Mutations at the interface between a minibinder and a bacterial (2Fe-2S)-binding protein

The starting design was a helical minibinder of 94 residues that laid its third and fourth helices against a bacterial (2Fe-2S)-binding protein. All structures and binding outcomes described here were predicted by computation, and none was measured.

Target sequence: MSDCCSTNANPRNRQVTHCPECGERGKKVDRVTLKCLLRPKALRRLEADATFAFCKTPGCPVVYFGPILFRKEDIEVPVFQKSEGGEVPVCYCFGYTRQALRRKGEAGEGEAVVEEITRLVREGKCACEFRNPQGSCCLGNVRQVLGG

Starting binder sequence: GEEEEEEEEDEELLEEAVELIRDLAKKGGGPEEIEKLIEEFKSNREAEEELYRMLSEEAAKAKSRELRKRYKKILNELDRLFDRIRRAEEARRR

In silico complex, binder last:
């Protein structure tokens, strides 16, 4: 009733902010990430101009939500937030899995890994919008696995 | 056979498209040169999907952040071009 200052002439561009499955707030993700990482069958459901957010909730099967939903089965690669296991990628650009990071942390080398990844990102070598399902830098996920 | 020849034509079209787009990403060109080539894809969703996969890998392997940003812009423009071509093909079939 009080939404007089907000006008959206194209409903397809209206951003859905909360996951319809788990209710948590999502984070906007570029369409290029979906185009790169959706399996072919799922990709055919992706309409032009549609916008999406990423659901990070571990127990929720939804990965992307917007006008429609994409679930982890729709994604070409394991999704860090939705998958357990040592082989699941944490840093998609530089090849660190959960197991690899856990070994580094147990060896006292966790800070060195964070510094290496930070340097590579600073050098512009991160391609996360093309490789990481969340569409953004992996460093927070790396710290999560290491700093637990 | 005819099936083998058709697959070779699709692969040549894909390679030509990747080369053109790679060149445009390096030079900063626009989509006009791409449009005629992409129209040869017609509504072939498999070729479109493979082109996107090939270009996404090129973009991820790009050696600079600036080149990756140019690829990202081109991929977004391709998205619109393929959608326009699909709609034109659907209208023609009516």
């Amino acid at each position: 009733m009080s939404d007089c200052c907000s006008t959206n002439a194209n409903p397809r561009n209206r951003q859905v902010t909360h996951c319809p499955e788990c209710g948590e707030r999502g984070k906007k993700v570029d369409r290029v990430t979906l185009k790169c990482l959706l399996r072919p069958k799922a990709l055919r459901r992706l309409e032009a101009d549609a916008t999406f957010a990423f659901c990070k909730t571990p127990g929720c099967p939804v990965v992307y939500f917007g006008p429609i939903l994409f679930r982890k089965e729709d994604i070409e690669v394991p999704v860090f937030q939705k998958s357990e296991g040592g082989e699941v990628p944490v840093c998609y650009c530089f090849g660190y899995t959960r197991q690899a990071l856990r070994r580094k942390g147990e060896a006292g080398e966790g800070e060195a890994v964070v510094e290496e990844i930070t340097r590579l990102v600073r050098e512009g070598k991160c391609a996360c919008e093309f490789r990481n399902p969340q569409g953004s830098c992996c460093l927070g996920n790396v710290r999560q696995v290491l700093g637990g | 056979g005819e099936e083998e020849e058709e697959e070779e034509e699709d692969e040549e079209l894909l390679e030509e498209a990747v080369e053109l787009i790679r060149d445009l990403a390096k030079k900063g060109g626009g989509p006009e040169e791409i449009e005629k080539l992409i129209e040869e894809f017609k509504s072939n969703r498999e070729a479109e999907e493979e082109l996107y996969r090939m270009l996404s890998e090129e973009a991820a392997k790009a050696k600079s952040r600036e080149l990756r940003k140019r690829y990202k812009k081109i991929l977004n423009e391709l998205d619109r071009l393929f959608d326009r071509i699909r709609r034109a093909e659907e209208a023609r079939r009516r």

On the binder's third helix, R45 rested against target R44, and E49 touched target P40 while forming a salt bridge with R44. Further along, Y52 lay on target K35, S56 on target C36 and A59 on target F130, while A60 and E57 met target R131. On the fourth helix, R68 hydrogen-bonded to the target backbone at G124 and C126, K72 paired with target D30, and L75 covered target V32 and F130. Binder D79 formed salt bridges with target R31 and K35, and binder D83 touched target A48. Each subsequent design was made from, and compared with, the best design up to that point, termed the baseline.

The sequence containing E49H+A60F+R86Q was predicted to bind the target more tightly. Binder H49 gave up the glutamate's salt bridge but hydrogen-bonded to target E76 and the backbone of L38, with its ring against P40 and L43. Binder E46 took over the pairing with target R44. Where alanine had reached only target R131, F60 also covered C93 and A127, plausibly burying more nonpolar surface. Q86 only grazed the target loop at L46 to A48. The new contacts at binder positions 49 and 60 offered the likeliest explanation, although neither mutation was tested alone. All three mutations entered the baseline.

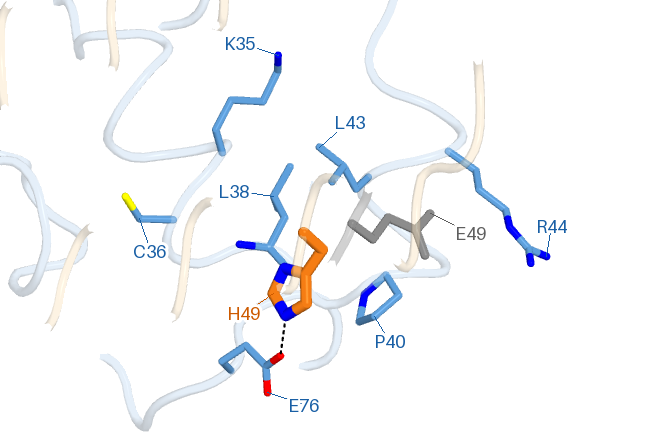
The E49H mutation among target L38, P40, L43, R44 and E76, with the old side chain in gray, the new one in orange and target residues in blue. Throughout, dashed lines are the polar contacts of just the one model drawn; the text counts only contacts that most of the models share.

In the Y52H+F60Y+R87M variant, the predicted interaction was greatly weakened, and no reliable binding arrangement emerged. In the baseline, binder Y52 had lain on target K35 and C36, and binder R87 had paired with target D49. Histidine offered a smaller, more polar ring, and methionine had no charge to pair. Tyrosine at position 60 added a hydroxyl that may have suited target C93 and A127 poorly. The baseline was kept.

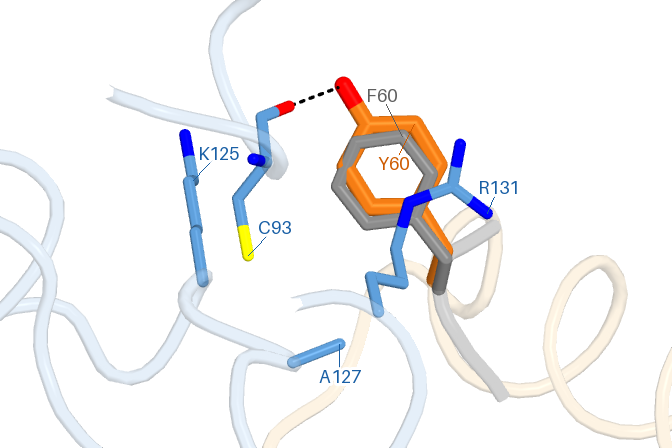
The F60Y mutation near target C93, K125, A127 and R131.

The E48Q+A59N+F82L variant was expected to engage the target far less strongly than the baseline did, and it too could not be placed with confidence. Binder E48 had formed a salt bridge with target K35, which neutral glutamine could not reproduce. Asparagine put a larger, polar group where binder A59 had met target F130. Binder F82 had only brushed target K35, so its contacts said little about the loss. None of these mutations was retained.

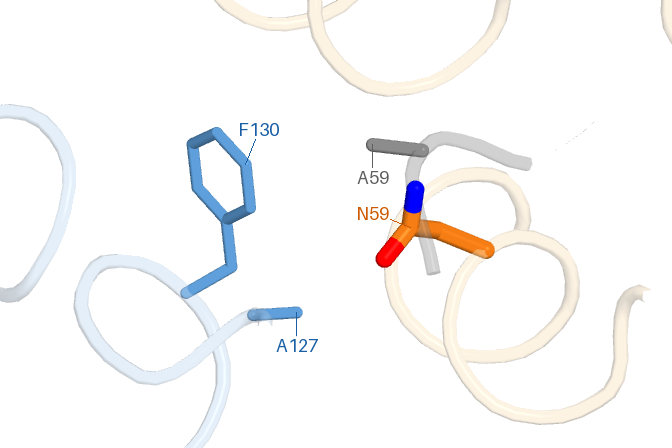
The A59N mutation beside target A127 and F130.

The sequence containing K36R+Y52F+M54I+D83E bound more tightly in the prediction. Without the hydroxyl, binder F52 kept its contacts with target K35 and C36 and added the nonpolar V32. Binder D83 had paired with target R31, whereas the longer E83 lay along R31, paired with K35 and hydrogen-bonded to the backbone of D49, though it remained near that residue's negative charge. Elsewhere, binder H49 gained a hydrogen bond to the backbone of target K35. Binder positions 36 and 54 made no lasting contact before or after, so the gain probably arose at 52 or 83. This design became the baseline, with all four mutations carried forward.

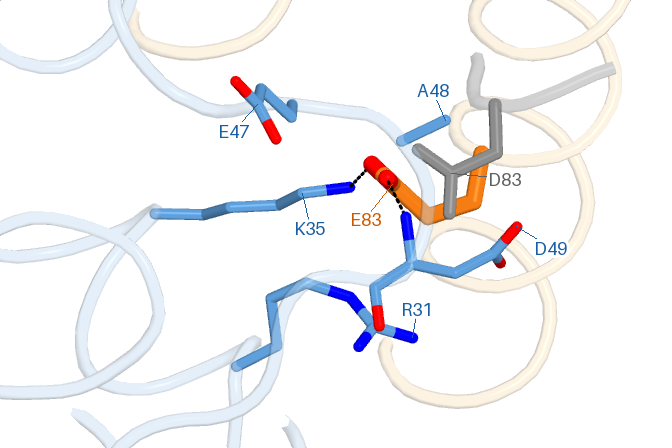
The D83E mutation among target R31, K35, E47, A48 and D49.

In the S56E+F60L+D79N+E90M variant, the modelled interaction was severely weakened, leaving no dependable structure of the complex. Binder D79 had bridged target R31 and K35, and asparagine kept its shape while removing the charge suited to that basic pair. Glutamate replaced the small binder S56 beside target F130, leucine removed the aromatic ring at position 60, and methionine replaced binder E90, which had hydrogen-bonded to the backbone of target A48. Any of these could have contributed, and the design was discarded.

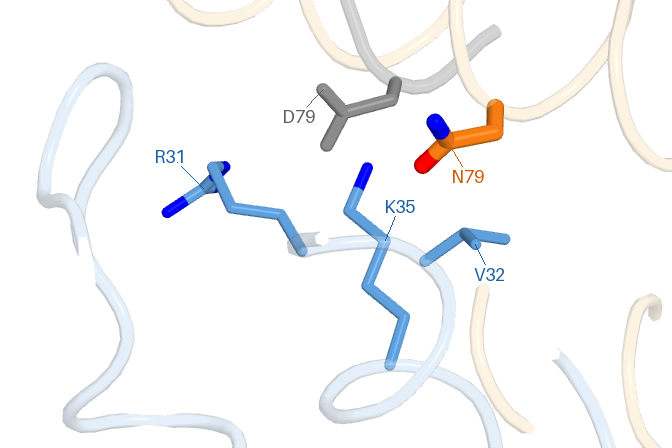
The D79N mutation next to target R31, V32 and K35.

The E2R+R45A+R65K variant was predicted to engage the target much less strongly than the baseline did. Binder R45 had stretched across target L43, R44 and L46 and hydrogen-bonded to the backbone of L46, whereas alanine touched only R44. Those contacts apparently mattered more than the arginine's proximity to the like charge of target K35. Binder K65 touched target G124 but lost the arginine's hydrogen bond to the backbone of R122. Binder position 2 lay away from the interface, and the baseline stood.

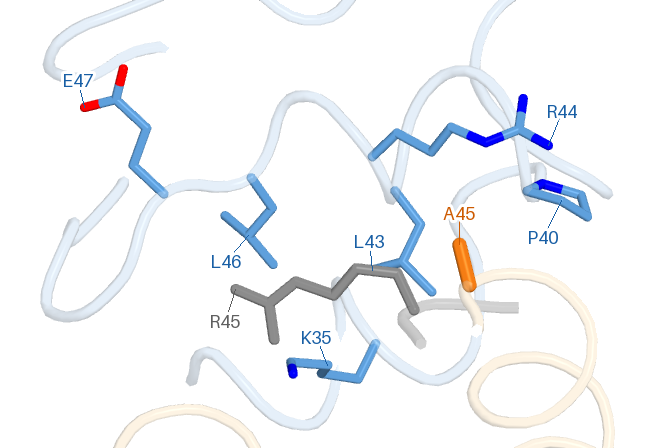
The R45A mutation near target K35, L43, R44 and L46.

The sequence containing F41A+N76R+E83D was computed to bind far more loosely. Binder R76 gained a salt bridge with target D30, and D83 paired with target R31 and K35 but lacked the glutamate's hydrogen bond to the backbone of D49. Binder R45, H49 and F52 also lost their respective contacts with target L46, the K35 backbone and V32. Binder F41 had no lasting contact with the target, so any effect of shortening it was presumably indirect. The added salt bridges did not compensate, and the mutations were dropped.

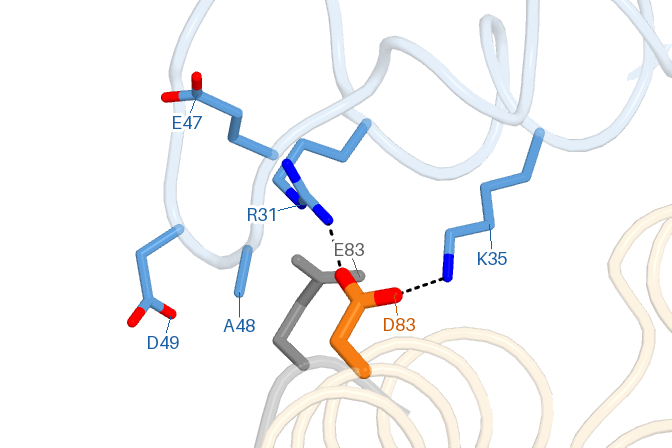
The E83D mutation with target R31, K35, A48 and D49.

In the H49N+S56L+D79M+Q86W variant, the predicted interaction was sharply weakened, and the binder's placement was uncertain. Methionine could not replace the salt bridges from binder D79 to target R31 and K35. Asparagine may have been too short to reproduce the hydrogen bonds of binder H49, while leucine and tryptophan added bulk beside target F130 and A48, respectively. The baseline was unchanged.

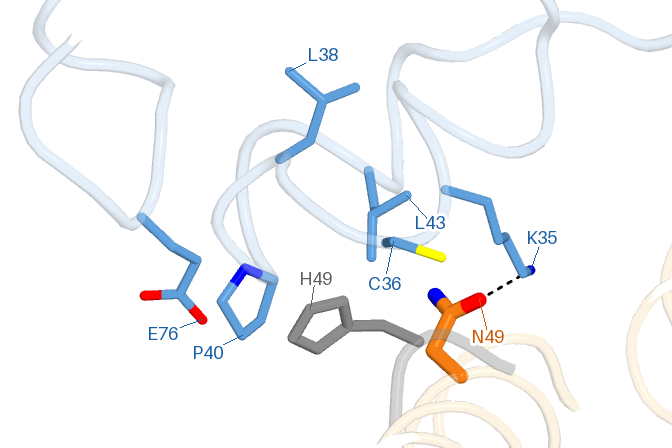
The H49N mutation among target K35, L38, P40 and E76.

The F41A+K42R+R65K+D79S variant engaged the target far less strongly than the baseline in the model. Binder S79 still touched target V32 and K35 but formed no salt bridge, and a new pairing of binder E83 with target R31 did not restore predicted binding. Binder K65 again missed the backbone of target R122, this time resting on E123. Binder positions 41 and 42 stayed out of steady contact. The lost charge at position 79 was a plausible cause, though F41A and R65K had each appeared in an earlier weakened design. This variant was set aside.

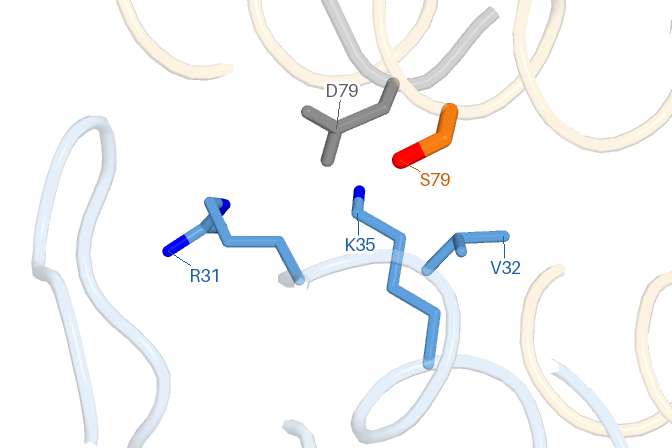
The D79S mutation beside target R31, V32 and K35.

The sequence containing E35A+R45A+E83D was expected to bind much more loosely. Binder A45 was again confined to target R44, and D83 again paired with target R31 and K35 without bonding to the backbone of D49. Binder F52 lost contact with target V32, and binder H49 lost its bond to the K35 backbone. Since binder position 35 made no lasting contact, the two shortened interface side chains were the likelier causes. The baseline was retained.

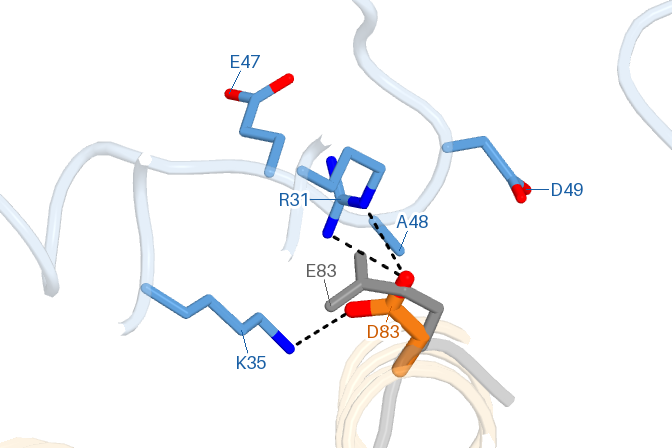
The E83D mutation and the surrounding target residues R31, K35, E47, A48 and D49.

In the S56A+N76R+E83D variant, the computed interaction was weakened, though less severely. Binder A56 touched target F130 as serine had, and R76 again paired with target D30. Here D83 kept the hydrogen bond to the backbone of target D49, so loss of that bond could not be the whole explanation for the aspartate variants. Binder E90 lost its bond to the backbone of target A48, and binder R45 and D79 no longer rested on target L46 and V32, respectively. The mutations were not adopted.

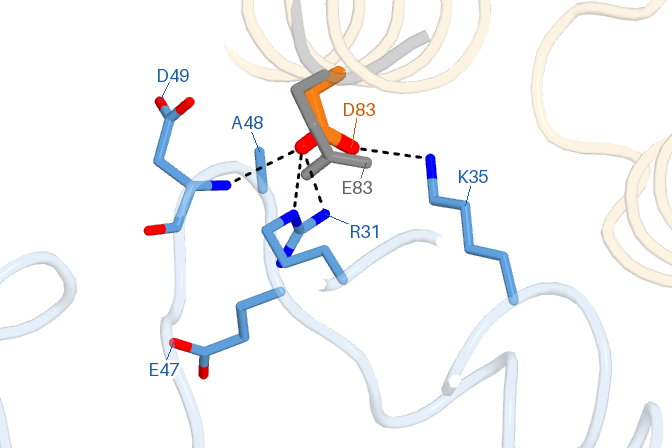
The E83D mutation near target R31, K35, A48 and D49.

The R45P+F52Y+N76K+E83D variant was predicted to engage the target far less strongly than the baseline did. Binder P45 touched only target R44, and proline may also have disturbed the helix. Restoring tyrosine at binder position 52 was accompanied by loss of the contact with target V32. Binder K76 paired with target D30, and D83 with target R31 and K35, but once more extra salt bridges brought no overall gain. The baseline remained in place.

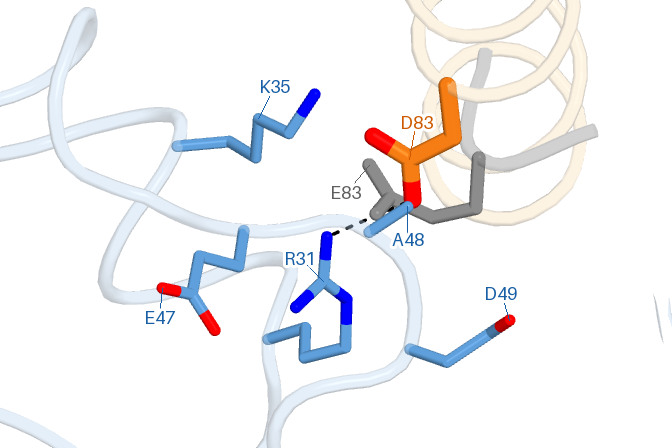
The E83D mutation shown with target R31, K35, E47, A48 and D49.

The sequence containing E57Q+D79F+Q86V+R87N bound far more loosely by prediction and yielded no trustworthy complex. Three of the mutations removed charges that had formed salt bridges: binder E57 with target R131, binder D79 with target R31 and K35, and binder R87 with target D49. Valine replaced a glutamine that had touched target A48. Lost charge complementarity was a reasonable explanation, but it could not be assigned to one site, and the design was not pursued.

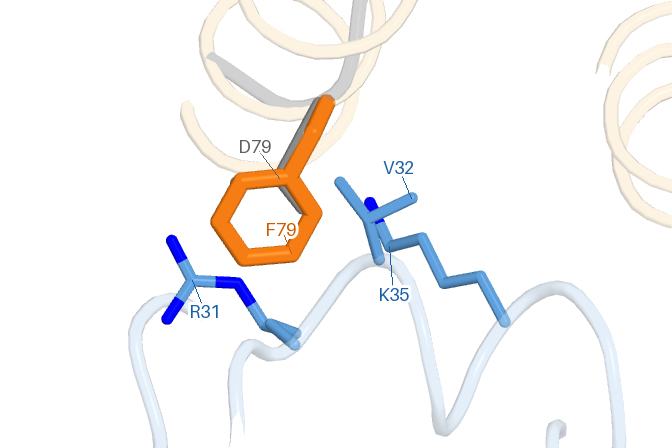
The D79F mutation near target R31, V32 and K35, with the variant laid onto the earlier design's pose.

In the H49L+N76V+R87K+E90H variant, the modelled interaction was greatly weakened. Binder L49 nestled against target L38, R39, P40 and L43, but its side chain could not make the histidine's hydrogen bonds, suggesting that nonpolar contact alone was insufficient there. Binder H90 lost the glutamate's hold on target A48, and V76 lost a marginal contact with target V32. Binder K87 preserved the salt bridge with target D49 and seemed the least likely cause. The baseline was kept.

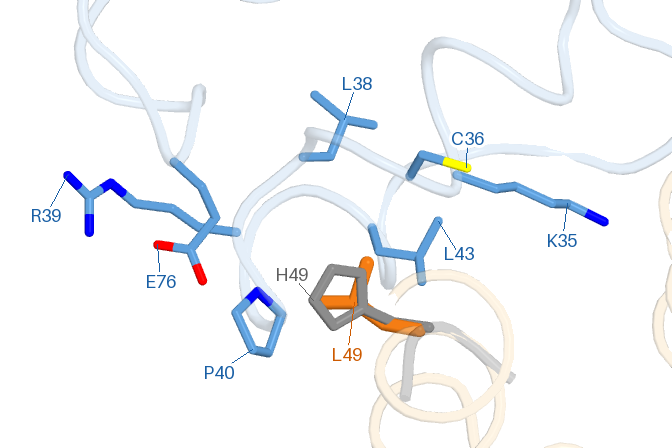
The H49L mutation among target L38, R39, P40, L43 and E76.

The H49V+F52W+R65Y+E90Q variant was computed to engage the target much less strongly than the baseline did. Binder V49 touched target P40 and L43 without hydrogen bonding. Despite its size, W52 contacted only target K35, suggesting that it fitted poorly beside V32 and C36. Binder Y65 rested on target G124 without the bond to R122, and Q90 lost contact with target A48. Binder R45 also lost its hold on target L43 and L46. These mutations were not carried forward.

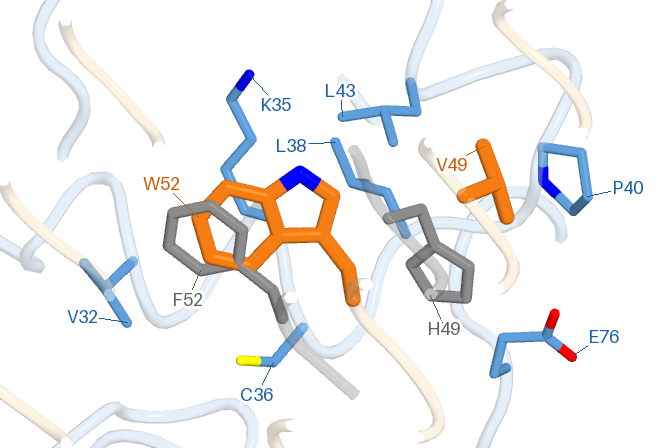
The H49V and F52W mutations near target V32, K35, C36, P40, L43 and E76.

The best design overall therefore carried K36R+E49H+Y52F+M54I+A60F+D83E+R86Q. It had a confidently modelled interface and was predicted to bind far more tightly than the starting design.

Final binder sequence: GEEEEEEEEDEELLEEAVELIRDLAKKGGGPEEIERLIEEFKSNREAEHELFRILSEEAFKAKSRELRKRYKKILNELDRLFERIQRAEEARRR

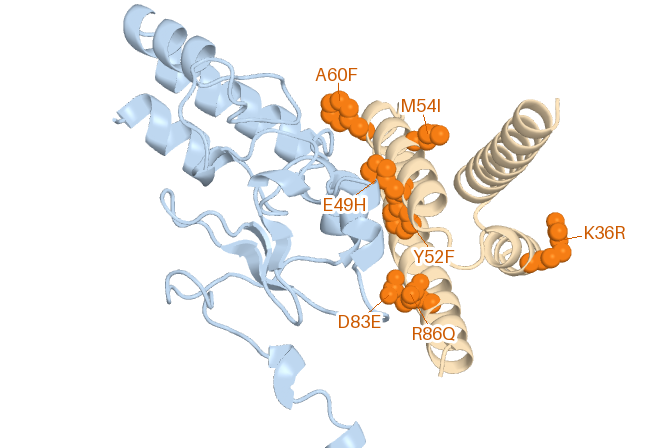
The whole final complex, with the target in pale blue, the binder in pale orange and side chains that differ from the start as orange spheres.

Because mutations were always made in groups, the preferences at individual positions remained inferences. The predictions favored acidic binder residues facing target R31 and K35, namely E48, D79 and E83, with glutamate preferred to aspartate at 83. They favored phenylalanine at binder position 52, against target V32, K35 and C36, and at 60, against target C93, A127 and R131, with small residues at 56 and 59 near target F130. At binder position 49 they favored histidine, which could both lie on target P40 and hydrogen-bond to E76 and the nearby backbone. Binder R45, R65 and E90 supplied further bonds to the target backbone at L46, R122 and A48, while binder E57 and R87 matched the charges of target R131 and D49. The predictions disfavored designs that neutralized binder position 79, shortened 45, made 49 aliphatic or replaced either phenylalanine, and a positive charge at binder position 76 gave no evident benefit despite reaching target D30.